Mutating a minibinder against a DUF2383 domain-containing protein

The target was a DUF2383 domain-containing protein from Eubacteriales, or possibly one domain of it: MDNSTKKLLEECSVGCKMGIESMEQVQHHVTDTKIAATIEKSCSKHKELEEEISKILLRAGQPEKEPGVMVSTFSWMTTGVKMMTGEDENKQAVKIIMNGCNMGTQSITEAMHQCKDASSESISIAKKLIGMEENLRDDMQKYL

The starting design was a minibinder of 64 residues: MSPEERAAWAVALFWVWYDAYRHGKDFPPTNDEEAERFLSDPDNERAFRAALERARDFVEDLKQ

Computed backbone of the complex, before any changes:
């Protein structure tokens, strides 16, 4: 596996793991069933993609970063936000997820520009992840 | 510290940490003590100060 392919896949893996964690933490505060179902669908798609990436990296003998630190840091951040929030936690969840989608799209796009010589498989995965972020953002936007 | 300012601090810290983590740097904060240690690094503190204005705007938007 060349370095550009490895770097792009690692960035996609981190993006999936952060997205999964964000959705799972935010889900605790969602009461609207349509919003919850939308988040659950996207979370499932991110988990499937992360498993695909994990298998490719494992076959290439590449280690993955541990997710536990991401979980703790994100949980600490959401606790701070919760302390100031009002009654509409559904809208807050929507806005947090939309911000995460924008961050993810930007991060993966930057990685693709840095890794133009990466394998077609890794580029396809990156494009799929961007599409998933864009779809989730569009779906969440309806609930603003 | 008000709840709003604390939320803005937490968001800004998360954004700065996330960027550093993606580049293989720095121990991320999981509590207030670790947050103080993270910010004791001048580069992290500078990045945090730059991010705090945007974090305040984001937190204000969350209230709506």
């Amino acid at each position: 596996m060349d370095n550009s392919t490895k770097k792009l896949l690692e960035e996609c893996s981190v993006g999936c793991k952060m997205g999964i964690e964000s959705m799972e933490q935010v889900q605790h505060h969602v009461t609207d069933t349509k919003i919850a179902a939308t988040i659950e669908k996207s979370c499932s798609k991110h988990k499937e993609l992360e498993e695909e990436i994990s298998k490719i990296l494992l076959r290439a003998g590449q280690p993955e970063k541990e997710p536990g630190v991401m979980v703790s840091t994100f949980s600490w951040m959401t606790t701070g936000v919760k302390m100031m929030t009002g009654e509409d936690e559904n809208k807050q969840a929507v806005k947090i997820i939309m911000n995460g989608c924008n961050m993810g799209t930007q991060s993966i796009t930057e990685a693709m520009h840095q890794c133009k010589d990466a394998s077609s498989e890794s580029i396809s995965i990156a494009k799929k992840l961007i599409g998933m972020e864009e779809n989730l953002r569009d779906d969440m936007q309806k609930y603003l | 510290m008000s709840p709003e300012e604390r939320a803005a601090w937490a968001v800004a810290l998360f954004w700065v940490w996330y960027d550093a983590y993606r580049h293989g740097k720095d121990f991320p904060p999981t509590n207030d003590e670790e947050a103080e240690r993270f910010l004791s690094d001048p580069d992290n503190e500078r990045a945090f100060r730059a991010a705090l204005e945007r974090a305040r705007d984001f937190v204000e938007d969350l209230k709506q």

The site on the target was mostly helical. It offered nonpolar side chains, including Val14, Met18, Val69, Met70, Phe74, Trp76, Met77, Val81, Met84 and Met103, alongside polar ones such as Ser72, Thr73, Asn99 and Ser107 and the charged Glu11, Lys95 and Glu110.

All structures and outcomes described here were computed, and none was measured. Each step mutated the best design so far, called the reference, and was judged against it. The first reference was the starting design, which could not be placed reliably on the target.

Step 1. Mutating the binder's Phe14 to Gly in helix 1 and Thr30 to Ser in the loop lowered predicted affinity. Neither design had a dependable position on the target, so contacts could not explain the result. Glycine removes an aromatic surface and tends to loosen a helix, which may have mattered, but its effect was not separated from that of the serine.

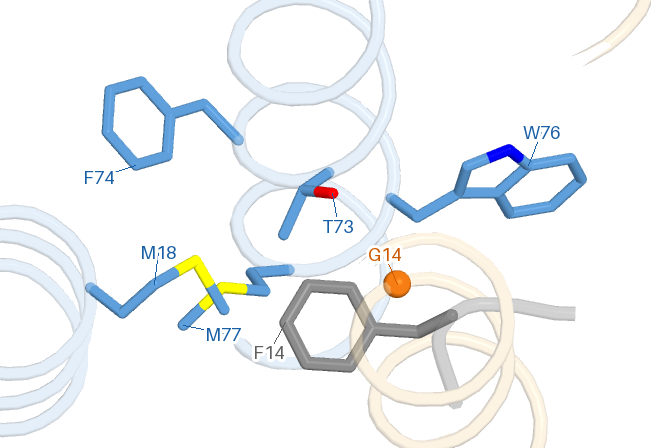
Phe14 to Gly, with the old side chain in gray, the new residue in orange and target Met18, Thr73, Phe74, Trp76 and Met77 in blue. Dashes in these pictures mark polar contacts in a single prediction; the text goes by what most predictions agree on, which may be fewer bonds.

Step 2. Pro3 to Leu, near the beginning of the binder's helix 1, was predicted to destabilize the complex. There was still no trustworthy interface to inspect. Proline is often well suited to the first turn of a helix, so the mutation may have given up a useful local constraint.

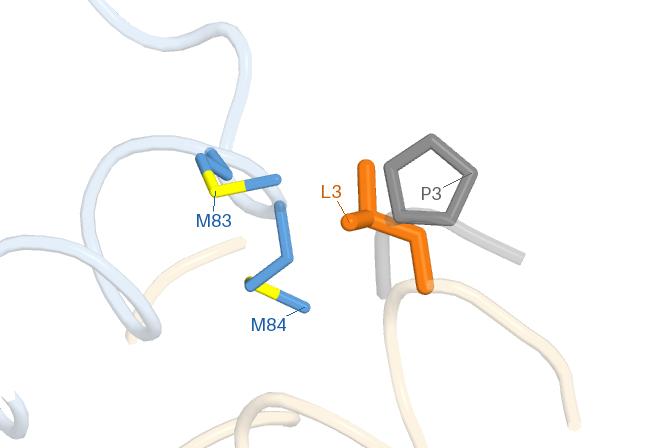
Pro3 to Leu, shown with target Met83 and Met84.

Step 3. With Val11 to Leu in the binder's helix 1, predicted affinity was again lower. Leucine is larger than valine and generally a better helix former, yet the binder's placement remained uncertain and the cause unclear. The starting design stayed the reference.

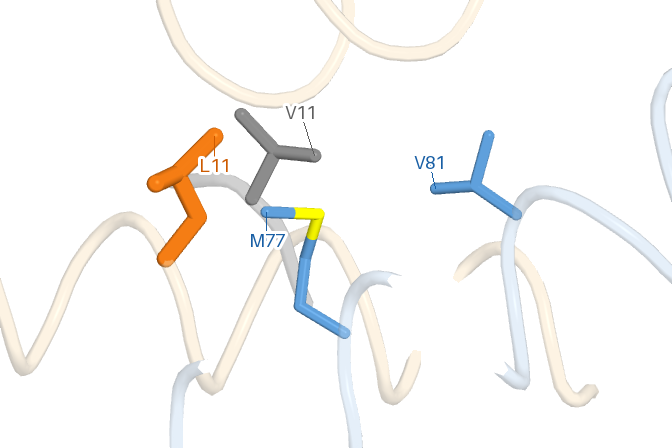
Val11 to Leu, shown with target Met77 and Val81.

Step 4. Trp17 to His in the binder's helix 1, together with Pro29 to Leu in its loop, raised predicted affinity. The binder now took up a well-defined position. Its His17 lay against target Val69, Met70 and Thr73 and formed a hydrogen bond to that threonine, as did the backbone of its Leu29. A smaller, more polar ring may suit this partly polar patch, while replacing proline frees the backbone and restores an amide hydrogen. Either mutation or both could have been responsible, and both passed into the new reference.

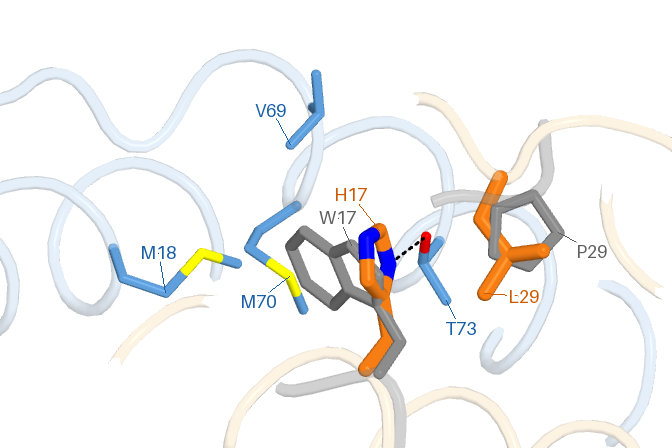
Trp17 to His and Pro29 to Leu, shown with target Met18, Val69, Met70 and Thr73.

Step 5. Leu29 to Met and Thr30 to Ile, both in the binder's loop, left predicted affinity about the same. Position 29 exchanged its backbone hydrogen bond to target Thr73 for contact with target Val69 and Ser72, while position 30 moved from target Ser72 to Thr73 and Trp76. Binder Ala10 also reached target Trp76, and binder Phe27 settled against target Val69 and Met70, but binder His17 lost its hydrogen bond. Added packing and lost polar bonds may have offset each other, and the reference was unchanged.

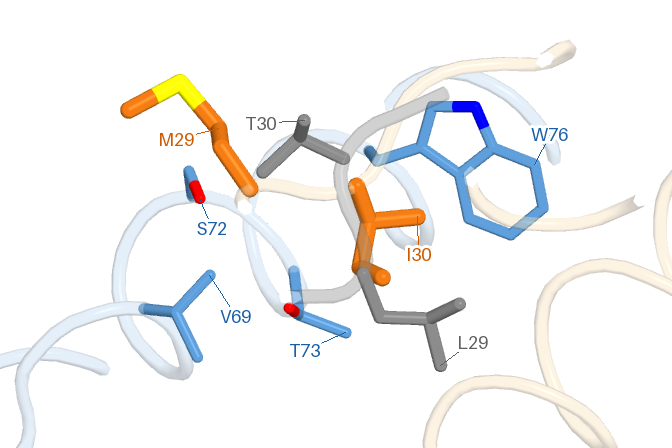
Leu29 to Met and Thr30 to Ile, shown with target Val69, Ser72, Thr73 and Trp76.

Step 6. Leu62 to Trp, in the binder's helix 3, was predicted to destabilize the complex. Like the leucine, the tryptophan met target Val81, Met84 and Lys95, and it added a backbone hydrogen bond to the lysine. However, neighboring binder Asp61 lost both its salt bridge and its backbone hydrogen bond to that same lysine. The bulky ring probably disturbed more than it contributed, and leucine was retained.

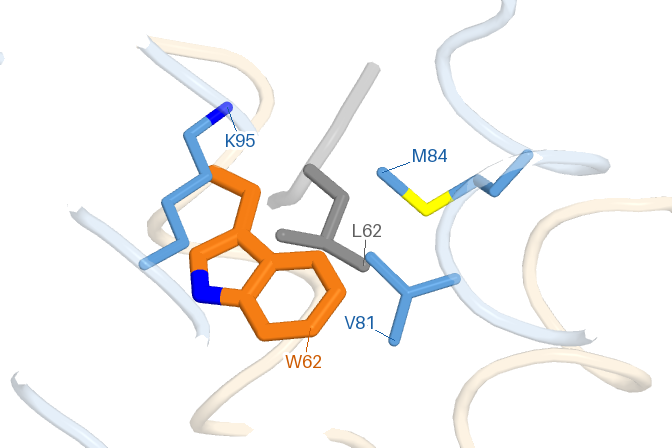
Leu62 to Trp, shown with target Val81, Met84 and Lys95.

Step 7. The binder's loop mutations Leu29 to His and Gln64 to Trp together lowered predicted affinity. In the reference, the backbone of Leu29 had bonded to target Thr73, and the terminal Gln64 had only grazed target Lys91 and Lys95. The variant could no longer be positioned with confidence, so the loss could not be traced to either mutation. Both were dropped.

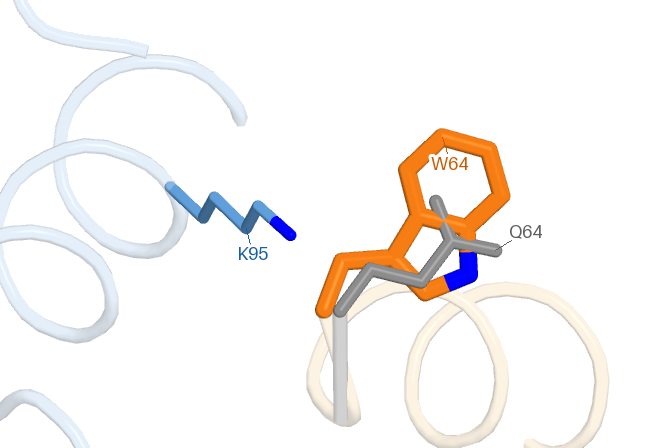
Gln64 to Trp, shown with target Lys95.

Step 8. Asn31 to Asp, in the binder's loop, made no appreciable difference to predicted affinity. Both residues merely brushed target Trp76. A negative charge on a side chain of similar shape apparently mattered little at the rim of the interface, and the reference kept its asparagine.

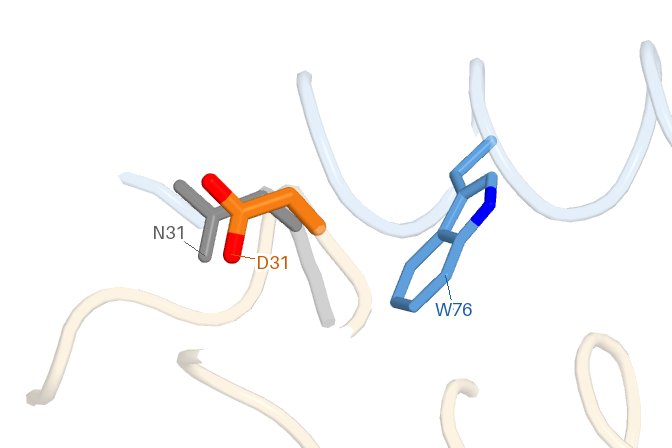
Asn31 to Asp, shown with target Trp76.

Step 9. After Val11 to Ile in the binder's helix 1, predicted affinity was essentially unchanged. Valine had rested on target Met77, and the longer isoleucine reached target Val81 as well. There seemed to be room for an extra methyl group but little reward for it, so valine stayed. Leucine had not helped here either, although step 3 tested it before the binder had a settled position.

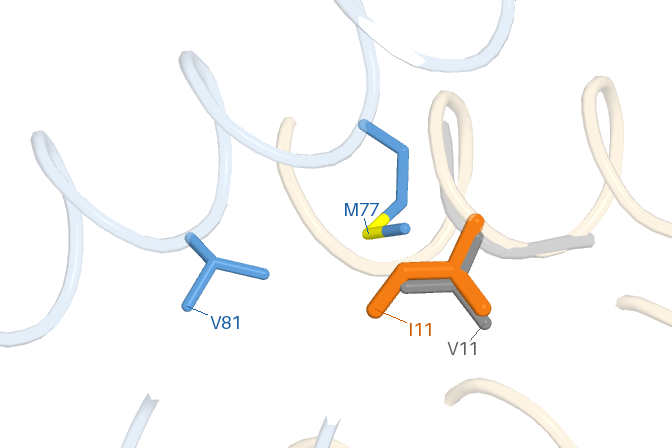
Val11 to Ile, shown with target Met77 and Val81.

Step 10. Phe27 to Tyr and Asn31 to Ser, in the binder's loop, were predicted to leave the complex about as stable as before. The two positions kept their marginal contacts with target Val69 and Trp76, respectively. Elsewhere, binder Ala10 gained contact with target Trp76, and binder Tyr21 with target Val14. The backbone hydrogen bond of binder Leu29 switched from target Thr73 to Ser72, which binder Thr30 no longer lay against. This looked like an even trade, and neither mutation was kept.

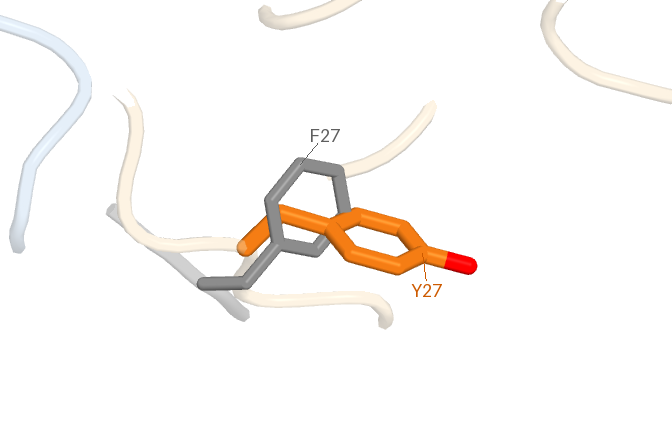
Phe27 to Tyr, with no target residue near enough to be drawn.

Step 11. Tyr18 to Trp, in the binder's helix 1, was predicted to stabilize the complex. Tyrosine had contacted target Met70 and Met103. Tryptophan kept both, extended to target Val14 and Met18, and formed a hydrogen bond to target Ser107. The larger indole probably filled this methionine-rich patch more fully while offering its NH to a polar partner. Binder Ala35 lost contact with target Trp76, but the variant still became the reference.

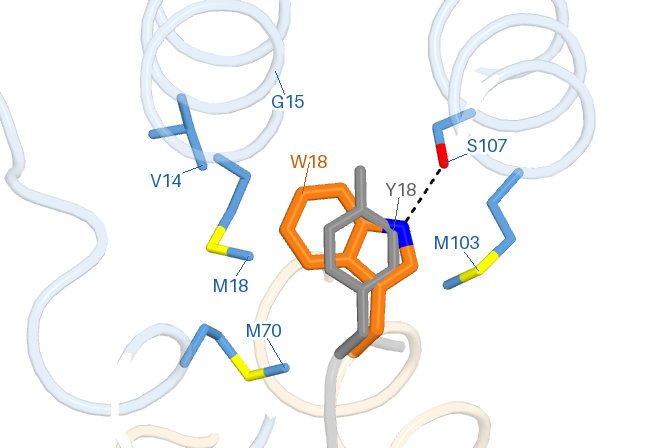
Tyr18 to Trp, shown with target Val14, Gly15, Met18, Met70, Met103 and Ser107.

Step 12. With Asp61 to Leu in the binder's helix 3, predicted affinity fell. The backbone hydrogen bond to target Lys95 survived, but the salt bridge and packing against that lysine disappeared. Renewed contact between binder Ala35 and target Trp76 did not compensate. Together with step 6, this suggested that the charge pair was worth preserving, and aspartate remained.

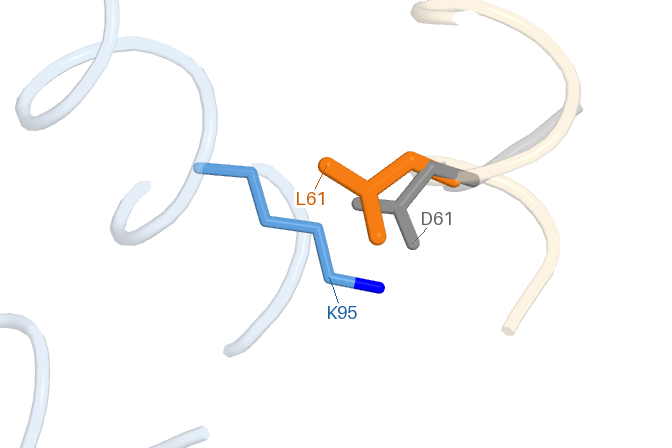
Asp61 to Leu, shown with target Lys95.

Step 13. Ala10 to Val and Phe14 to Thr, both in the binder's helix 1, were predicted to destabilize the complex. Valine added target Trp76 to alanine's contact with target Met77. Phenylalanine had spanned target Met18, Met70, Thr73, Phe74, Met77 and Met103, whereas threonine kept only Thr73, Phe74 and Met77, with a hydrogen bond to the first. Binder Trp9 and Tyr21 gained contacts, but binder Pro3, Trp15 and Trp18 lost packing against target Met84, Asn99 and Val14, respectively. Removing the central aromatic ring was the likelier cause, though it was not tested alone. The reference stood.

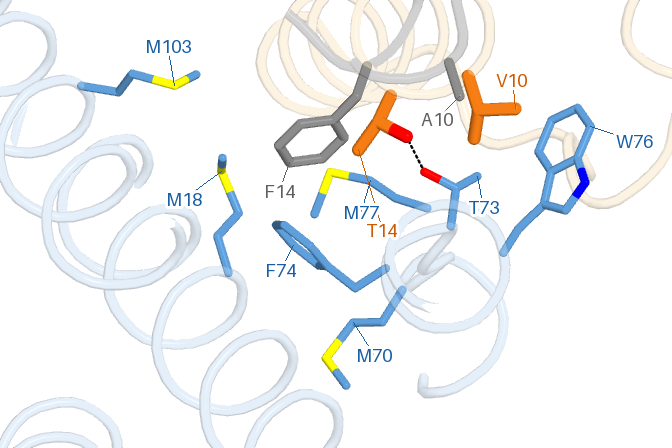
Ala10 to Val and Phe14 to Thr, shown with target Met18, Met70, Thr73, Phe74, Trp76, Met77 and Met103.

Step 14. Trp15 to Gly, in the binder's helix 1, made predicted affinity far lower. The tryptophan had covered target Asn99 and Met103 and formed a hydrogen bond to the asparagine. Without it, no reliable binding arrangement emerged. This single mutation pointed to Trp15 as an anchor, although glycine may also have weakened the helix itself. It was discarded.

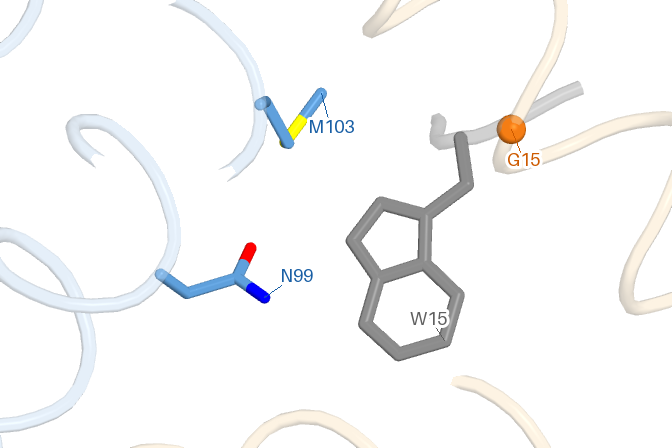
Trp15 to Gly, with the variant laid onto the earlier design's pose beside target Asn99 and Met103.

Step 15. Thr30 to Ala, in the binder's loop, gave higher predicted affinity. Both residues sat against target Ser72, so the contacts did not explain the gain. A subtle change in loop conformation was possible, but the serine and isoleucine tried earlier had come with other mutations and supported no simple rule about size. Ala30 joined the reference.

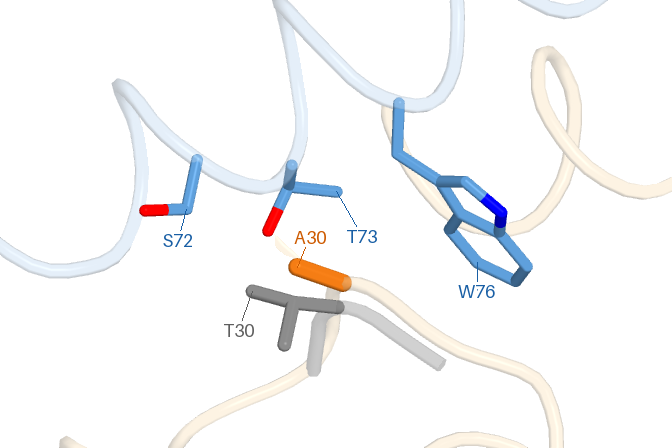
Thr30 to Ala, shown with target Ser72, Thr73 and Trp76.

Step 16. Trp15 to Met in the binder's helix 1, combined with Ala30 to Thr in its loop, lowered predicted affinity. Methionine held on to target Met103 but lost the packing and hydrogen bond with target Asn99, while position 30 still touched target Ser72. Binder Phe58 gained contact with target Lys95 and Ile96, but binder Tyr21 left target Val69 and binder Asp61 lost its salt bridge. Methionine's lack of a side-chain hydrogen bond donor may have contributed, but the threonine also undid the previous improvement. Neither was kept.

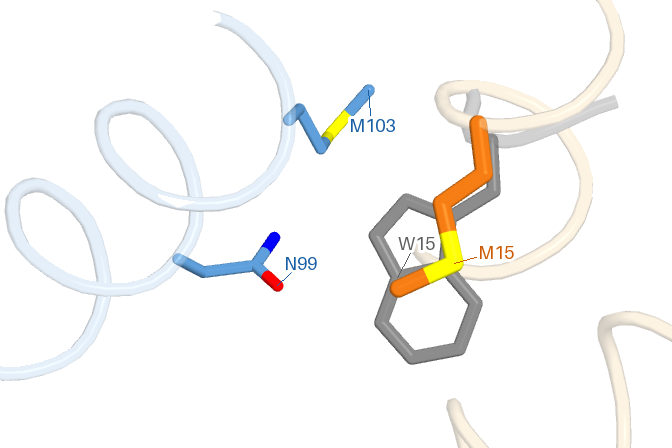
Trp15 to Met, shown with target Asn99 and Met103.

Step 17. Ala10 to Arg and His23 to Arg, both in the binder's helix 1, were predicted to stabilize the complex greatly. Where alanine had touched only target Met77, Arg10 lay along target Trp76, Met77 and Gly80 and formed a hydrogen bond to the backbone of Trp76. Arginine's long stem can cover nonpolar surface while its tip reaches a carbonyl. Binder Phe14 and Leu29 also gained packing against target Met18 and Thr73, respectively, and binder Ala30 gained a backbone hydrogen bond to target Trp76. Position 23 made no consistent target contact before or after, so Arg10 was the more plausible contributor, though this was not isolated. Both were carried forward.

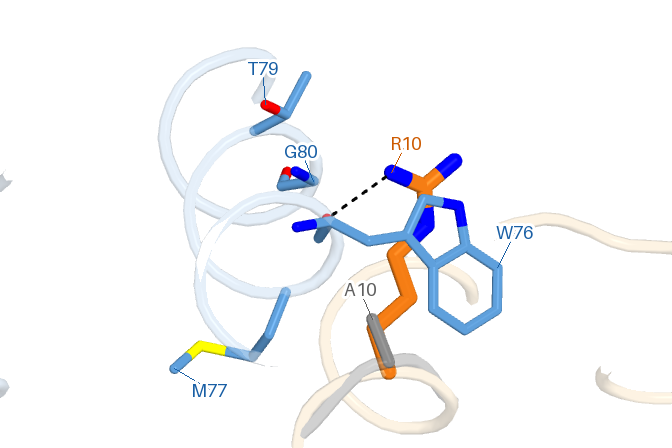
Ala10 to Arg, shown with target Trp76, Met77, Thr79 and Gly80.

The best design combined Ala10 to Arg, Trp17 to His, Tyr18 to Trp, His23 to Arg, Pro29 to Leu and Thr30 to Ala. It had a confidently modelled interface and far higher predicted affinity than the start.

Its sequence was: MSPEERAAWRVALFWVHWDAYRRGKDFPLANDEEAERFLSDPDNERAFRAALERARDFVEDLKQ

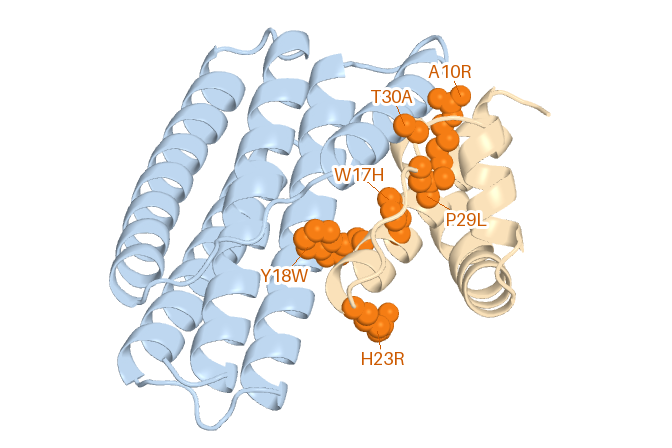
The whole final complex, with the target in pale blue, the binder in pale orange and the side chains that differ from the start as orange spheres.

Overall, the predictions favored a binder whose helix 1 laid large aromatic side chains across the target's methionine-rich surface: Phe14 in the center, with Trp15 and Trp18 adding hydrogen bonds to target Asn99 and Ser107. Around these they favored side chains that could both pack and bond, namely a compact His17 at target Thr73 and a long Arg10 at target Trp76, although each arrived with a second mutation. Binder Tyr21 bonded to the backbone of target Glu66 and Pro67, and binder Arg22 paired with target Glu11 and Glu110, but neither was varied.

Beyond that helix, the predictions favored binder Leu29 and Ala30, with the loop backbone bonding to the target, an acidic Asp61 facing target Lys95, and a medium-sized nonpolar Leu62 beside it. They argued against shrinking the binder's aromatic residues at 14 and 15, removing the charge at 61 or placing tryptophan at 62. Extra bulk at 11 and conservative swaps at 27 and 31 brought no predicted benefit.